Engineer: The target is an AraC family transcriptional regulator from an unclassified Paenibacillus, possibly just one domain of it.

Target sequence: MSISLETISRTRMAYVRQIGPYGPANKQAMETLKSWAHDQHLLSEASVLFGIPQDDPATTPPEACRYDACIVISDDFVFSGNDPVKEGELAGGDYLVYRIAHTAEAVMHAWTSIPGLVRDHGHAIADGPVMERYKGELLLRHQCELCIPVRKDANLR

Starting minibinder: NDIEELFDKLEVRDYIKKAYDEDGDIIIIAAFEDKYLVMDEDGTIKEISEEEFKKLEELSKNR

Analyst: Nothing here is measured in a lab; every structure and every effect comes from computational prediction.

Engineer: Categorise the binder swap Ile16Met: is it predicted to be affinity-enhancing, affinity-reducing or affinity-neutral?

Analyst: Affinity-enhancing, as predicted, so this variant becomes the parent. Ile16, on the binder's first strand, rests against target Trp111. Methionine keeps that contact and adds target Thr112, probably because its longer, flexible side chain reaches further along that helix.

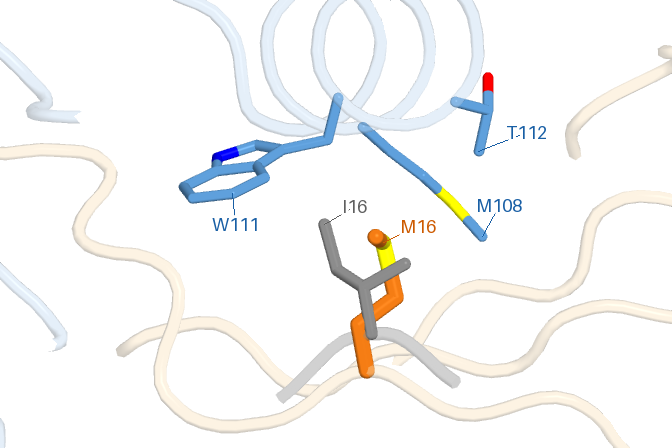
Ile16Met beside target Met108, Trp111 and Thr112, with the old side chain gray, the new one orange and target residues blue. Each close-up shows one of several predicted models, with close polar atoms joined by dashes; the text follows the consensus of the predictions, so the two can differ.

Engineer: Is Glu11Pro expected to enhance or reduce affinity?

Analyst: Expected to reduce it, so the parent stays. Glu11, in a binder loop, makes backbone hydrogen bonds with target His102 and Tyr134. Proline loses the His102 bond and trades contact with target Ala104 for Val107. Its rigid ring and missing amide hydrogen may suit this loop poorly.

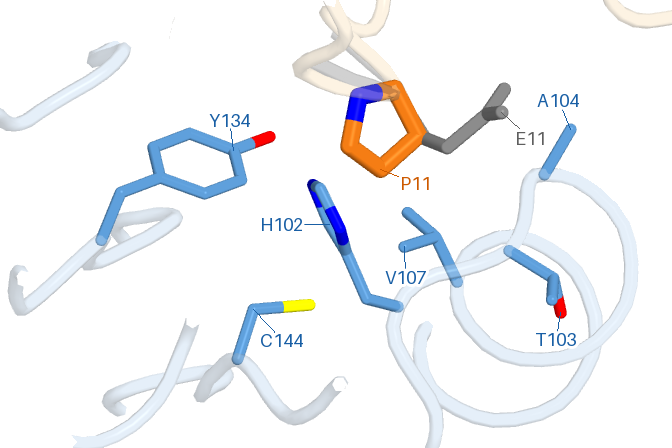
Glu11Pro with target His102, Thr103, Ala104, Val107 and Tyr134.

Engineer: Tag the Phe32Val variant: better, worse or tie?

Analyst: Far worse, with no reliable binding pose predicted. Phe32, on the binder's second strand, covers target Ala104, Val107 and Met108. Valine is also hydrophobic, but presumably too small to fill that space.

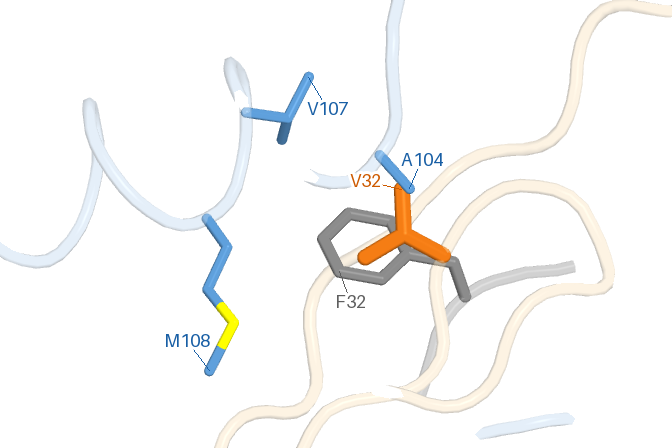
Phe32Val with target Ala104, Val107 and Met108.

Engineer: Which category does Arg13His fall into?

Analyst: Affinity-reducing, by prediction. Binder loop residue Arg13 touches target Trp111 and has a backbone hydrogen bond with target Glu132. Histidine keeps both and even adds a bond to Glu132, so its own contacts don't explain the drop. Nearby, binder Met16 shifts from target Thr112 to Met108.

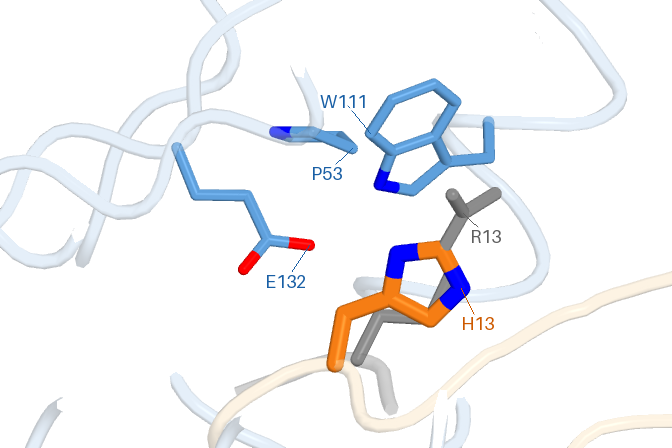
Arg13His with target Pro53, Trp111 and Glu132.

Engineer: Should we expect Phe7Met/Ile29Val/Lys35Arg to strengthen or weaken binding?

Analyst: Expected to weaken it greatly. Phe7, on the binder's first helix, sits among target Leu43, Ser47, Leu49, Gly136 and Leu139; methionine loses Ser47 and Gly136. Arg35 keeps the salt bridge to target Glu105 but leaves Ala104, while either residue at binder position 29 only grazes target Met108. Losing the aromatic ring is a plausible cause, though no swap is isolated.

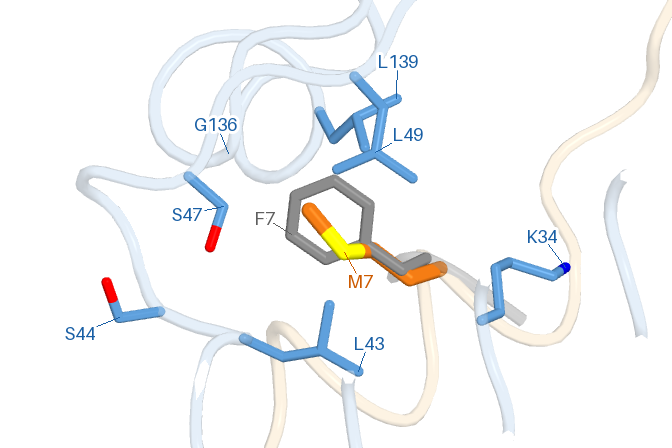
Phe7Met with target Leu43, Ser47, Leu49, Gly136 and Leu139.

Engineer: Better, worse or tie for Leu37Asn?

Analyst: Far worse, and the prediction finds no convincing pose. Leu37, on the binder's third strand, lies against target Ala104, Glu105 and Met108. A polar amide probably sits badly on this largely nonpolar patch, which binder Phe32 shares.

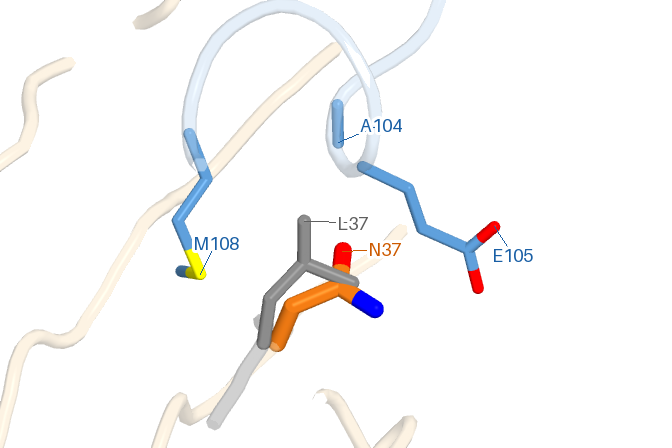
Leu37Asn with target Ala104, Glu105 and Met108.

Engineer: How would you categorise Arg13Leu?

Analyst: Strongly affinity-enhancing in the prediction, and it is the new parent. Leucine keeps the contact with target Trp111 and the backbone bond with Glu132. Binder Leu10 and Val12 actually lose touch with target Met30, so added contacts aren't the explanation. Perhaps a nonpolar side chain is easier to bury beside tryptophan than a charged one.

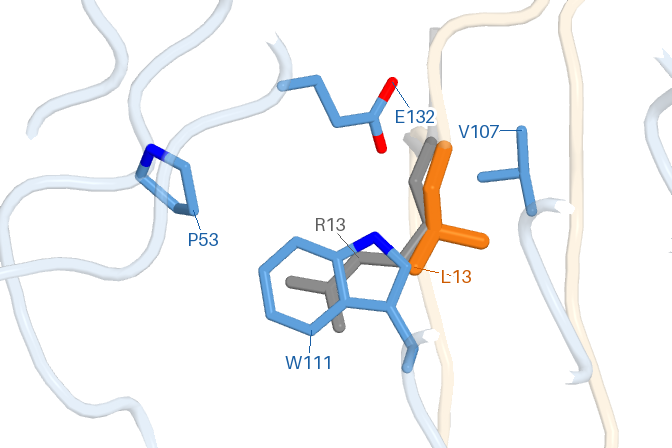
Arg13Leu with target Pro53, Val107, Trp111 and Glu132.

Engineer: Is Val12Phe/Tyr15Lys/Glu33Pro expected to raise or lower affinity?

Analyst: Expected to raise it, and all three swaps carry forward. In the binder loop, Val12 touches only target Tyr134, whereas phenylalanine also reaches Asn26, Lys27 and Met30. Lys15 settles against target Tyr22 and Gly23, which the tyrosine only brushes. Pro33 keeps contact with target Lys27 while removing a negative charge near target Glu31. Binder Asp14 also regains a backbone bond with target Asn26. Any of these could contribute.

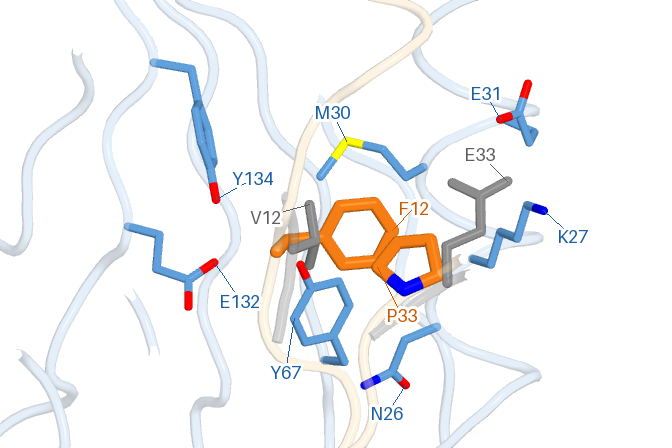
Val12Phe and Glu33Pro with target Asn26, Lys27, Met30, Glu31 and Tyr134.

Engineer: Which tag does Lys17Glu get?

Analyst: A predicted tie, so the parent is unchanged. Neither side chain at this first-strand position makes lasting contact with the target, which is likely why reversing the charge matters so little.

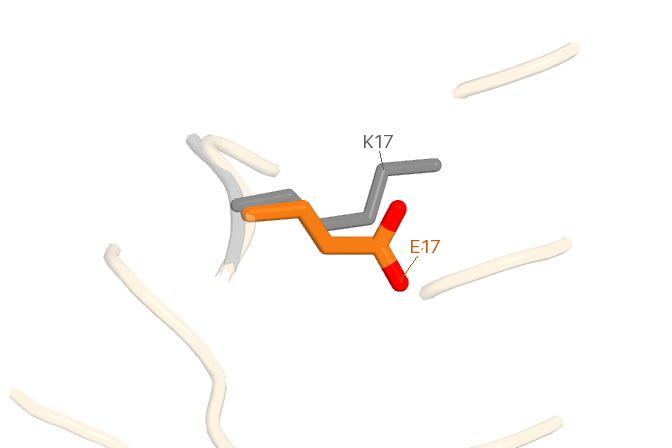
Lys17Glu, with no target residue close enough to draw.

Engineer: Categorise Glu4Gln/Ile29Arg/Asp34Leu.

Analyst: Predicted to be strongly affinity-reducing, with no dependable pose. In the parent, Glu4 on the first helix hydrogen-bonds to target His38 and touches Leu43. Binder Ile29 skims target Met108, and Asp34, in a loop, has no steady partner. The swaps might weaken the His38 bond or disturb the binder's own fold, but their effects can't be separated.

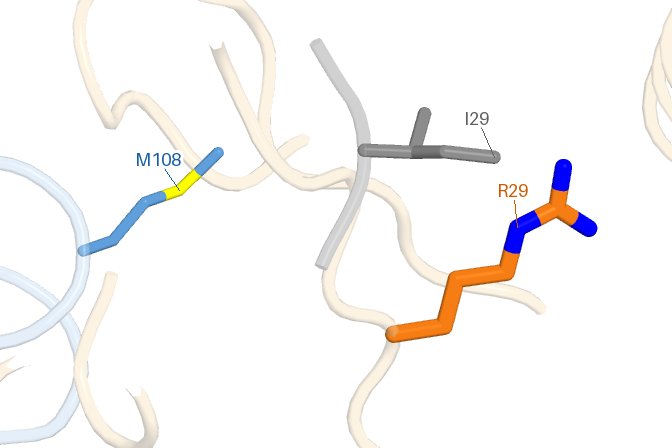
Ile29Arg near target Met108, with the variant laid onto the parent's pose.

Engineer: Is Met16Leu expected to be enhancing or reducing?

Analyst: Expected to be neither, so methionine stays. Leucine gives up target Trp111, picks up Met108 and keeps Thr112. Methionine and leucine both reach Thr112 and the original isoleucine doesn't, which suggests that this contact is the useful one.

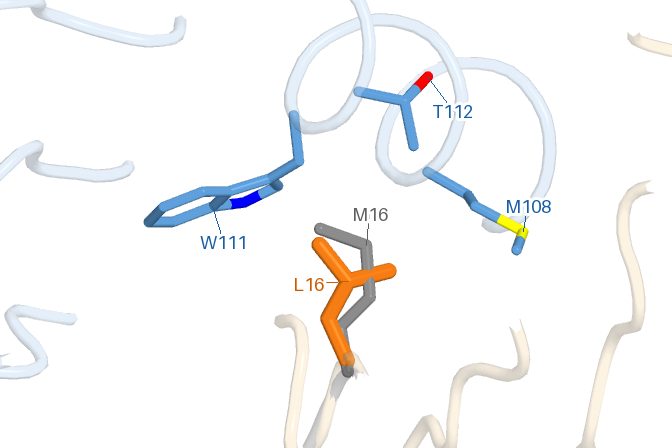
Met16Leu with target Met108, Trp111 and Thr112.

Engineer: Tag Ile3Val as better, worse or tie.

Analyst: A tie in the prediction, and it isn't adopted. Near the start of the binder's first helix, valine meets the same target residues as isoleucine: Ser44, Glu45, Gly136 and Leu140. The extra carbon seems dispensable.

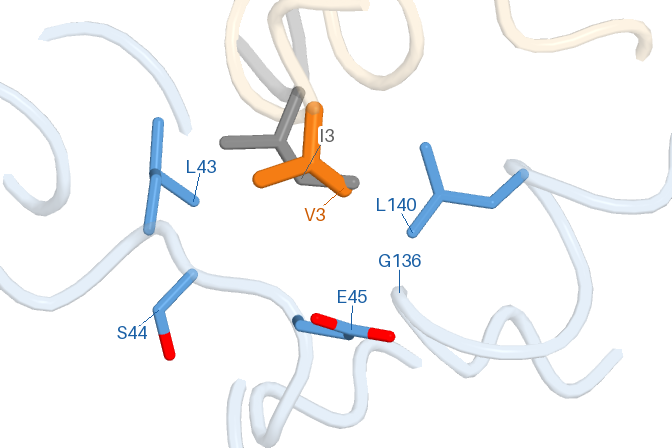
Ile3Val with target Ser44, Glu45, Gly136 and Leu140.

Engineer: What is the category for Leu13Val?

Analyst: Affinity-neutral, as modelled, and the parent keeps leucine. Valine retains the backbone bond with target Glu132 but no longer reaches Trp111, and binder Phe12 loses target Asn26. Direct contact with the tryptophan therefore looks unnecessary; a branched, nonpolar side chain may be enough.

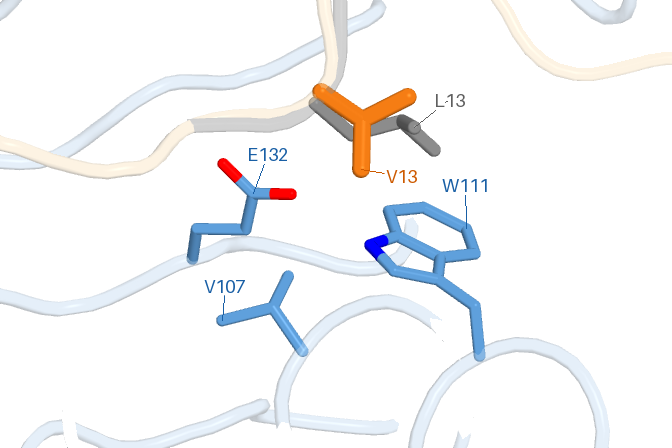
Leu13Val with target Val107, Trp111 and Glu132.

Engineer: Is Leu6Glu/Leu10His/Leu37Phe expected to help or hurt binding?

Analyst: Expected to hurt it badly, leaving no credible pose. In the parent, Leu6 touches target Leu139 and Leu140, Leu10 touches target Tyr134 and Leu139, and Leu37 meets the target helix around Met108. The variant puts charge and polarity onto a greasy surface, and extra bulk at position 37. Each could be harmful, but none can be singled out.

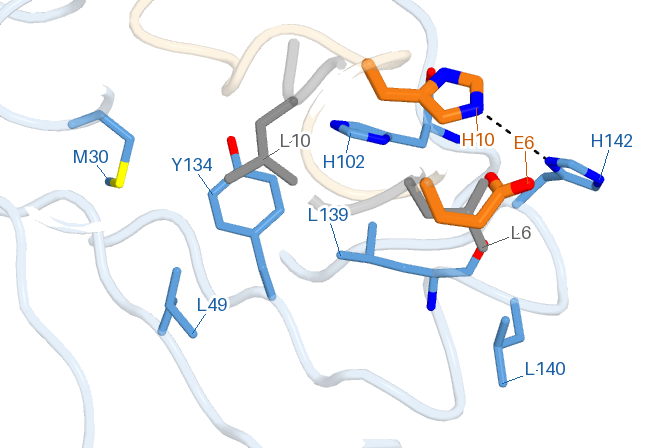
Leu10His and Leu6Glu with target Tyr134, Leu139 and Leu140.

Engineer: And the tag for Leu6Ala?

Analyst: Predicted to tie, so leucine remains. Alanine still touches target Leu139 but loses Leu140, while binder Leu10 regains target Met30. This helix position apparently needs little bulk, though that doesn't tell us whether it tolerates a charge.

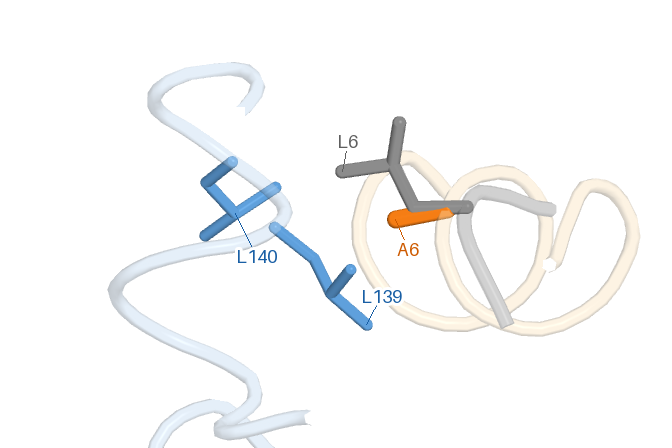
Leu6Ala with target Leu139 and Leu140.

Engineer: Categorise Leu13Ala: enhancing, reducing or neutral?

Analyst: Predicted to be affinity-reducing, so the parent stands. Like valine, alanine keeps the backbone bond with target Glu132 and loses Trp111. Here, though, binder Met16 also slips from target Thr112 to Met108, as it does with histidine. Alanine may be too small to support the neighbouring packing.

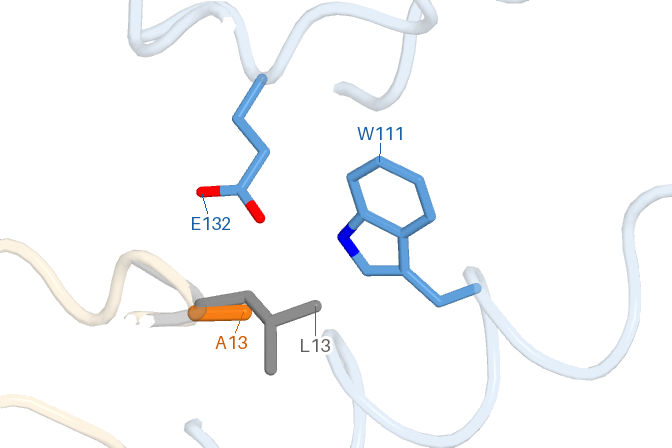
Leu13Ala with target Trp111 and Glu132.

Engineer: Which design comes out best overall?

Analyst: The parent carrying Val12Phe/Arg13Leu/Tyr15Lys/Met16 in place of Ile16, together with Glu33Pro. It has a confidently modelled interface and is predicted to bind far better than the starting design.

Final sequence: NDIEELFDKLEFLDKMKKAYDEDGDIIIIAAFPDKYLVMDEDGTIKEISEEEFKKLEELSKNR

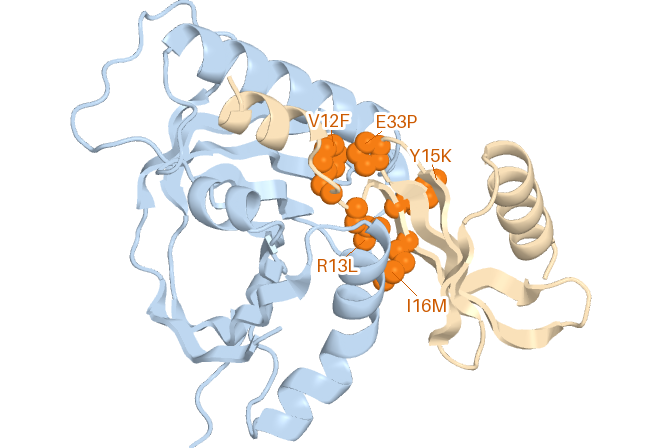
The whole final complex, with the target pale blue, the binder pale orange and side chains that differ from the start as orange spheres.

Engineer: What does this target want from a binder?

Analyst: The predictions favor hydrophobic cover over the target helix running from Ala104 to Thr112. That means a large ring like phenylalanine at binder position 32, leucine at 37, and methionine or leucine at 16. In the binder loop, they favor leucine or valine at 13, and glutamate over proline at 11, where backbone bonds reach target His102 and Tyr134.

Binder Phe7 and Leu10, which meet target Leu139, look worth keeping, as does Glu4 beside target His38, though each is changed only alongside other swaps. Likewise, Phe12, Lys15 and Pro33 are favored as a set. Binder positions 3 and 6 accept smaller nonpolar residues, and 17 accepts either charge.

The predictions argue against shrinking binder Phe32 to valine, putting polar asparagine at 37, or filling 13 with something charged, polar or as small as alanine.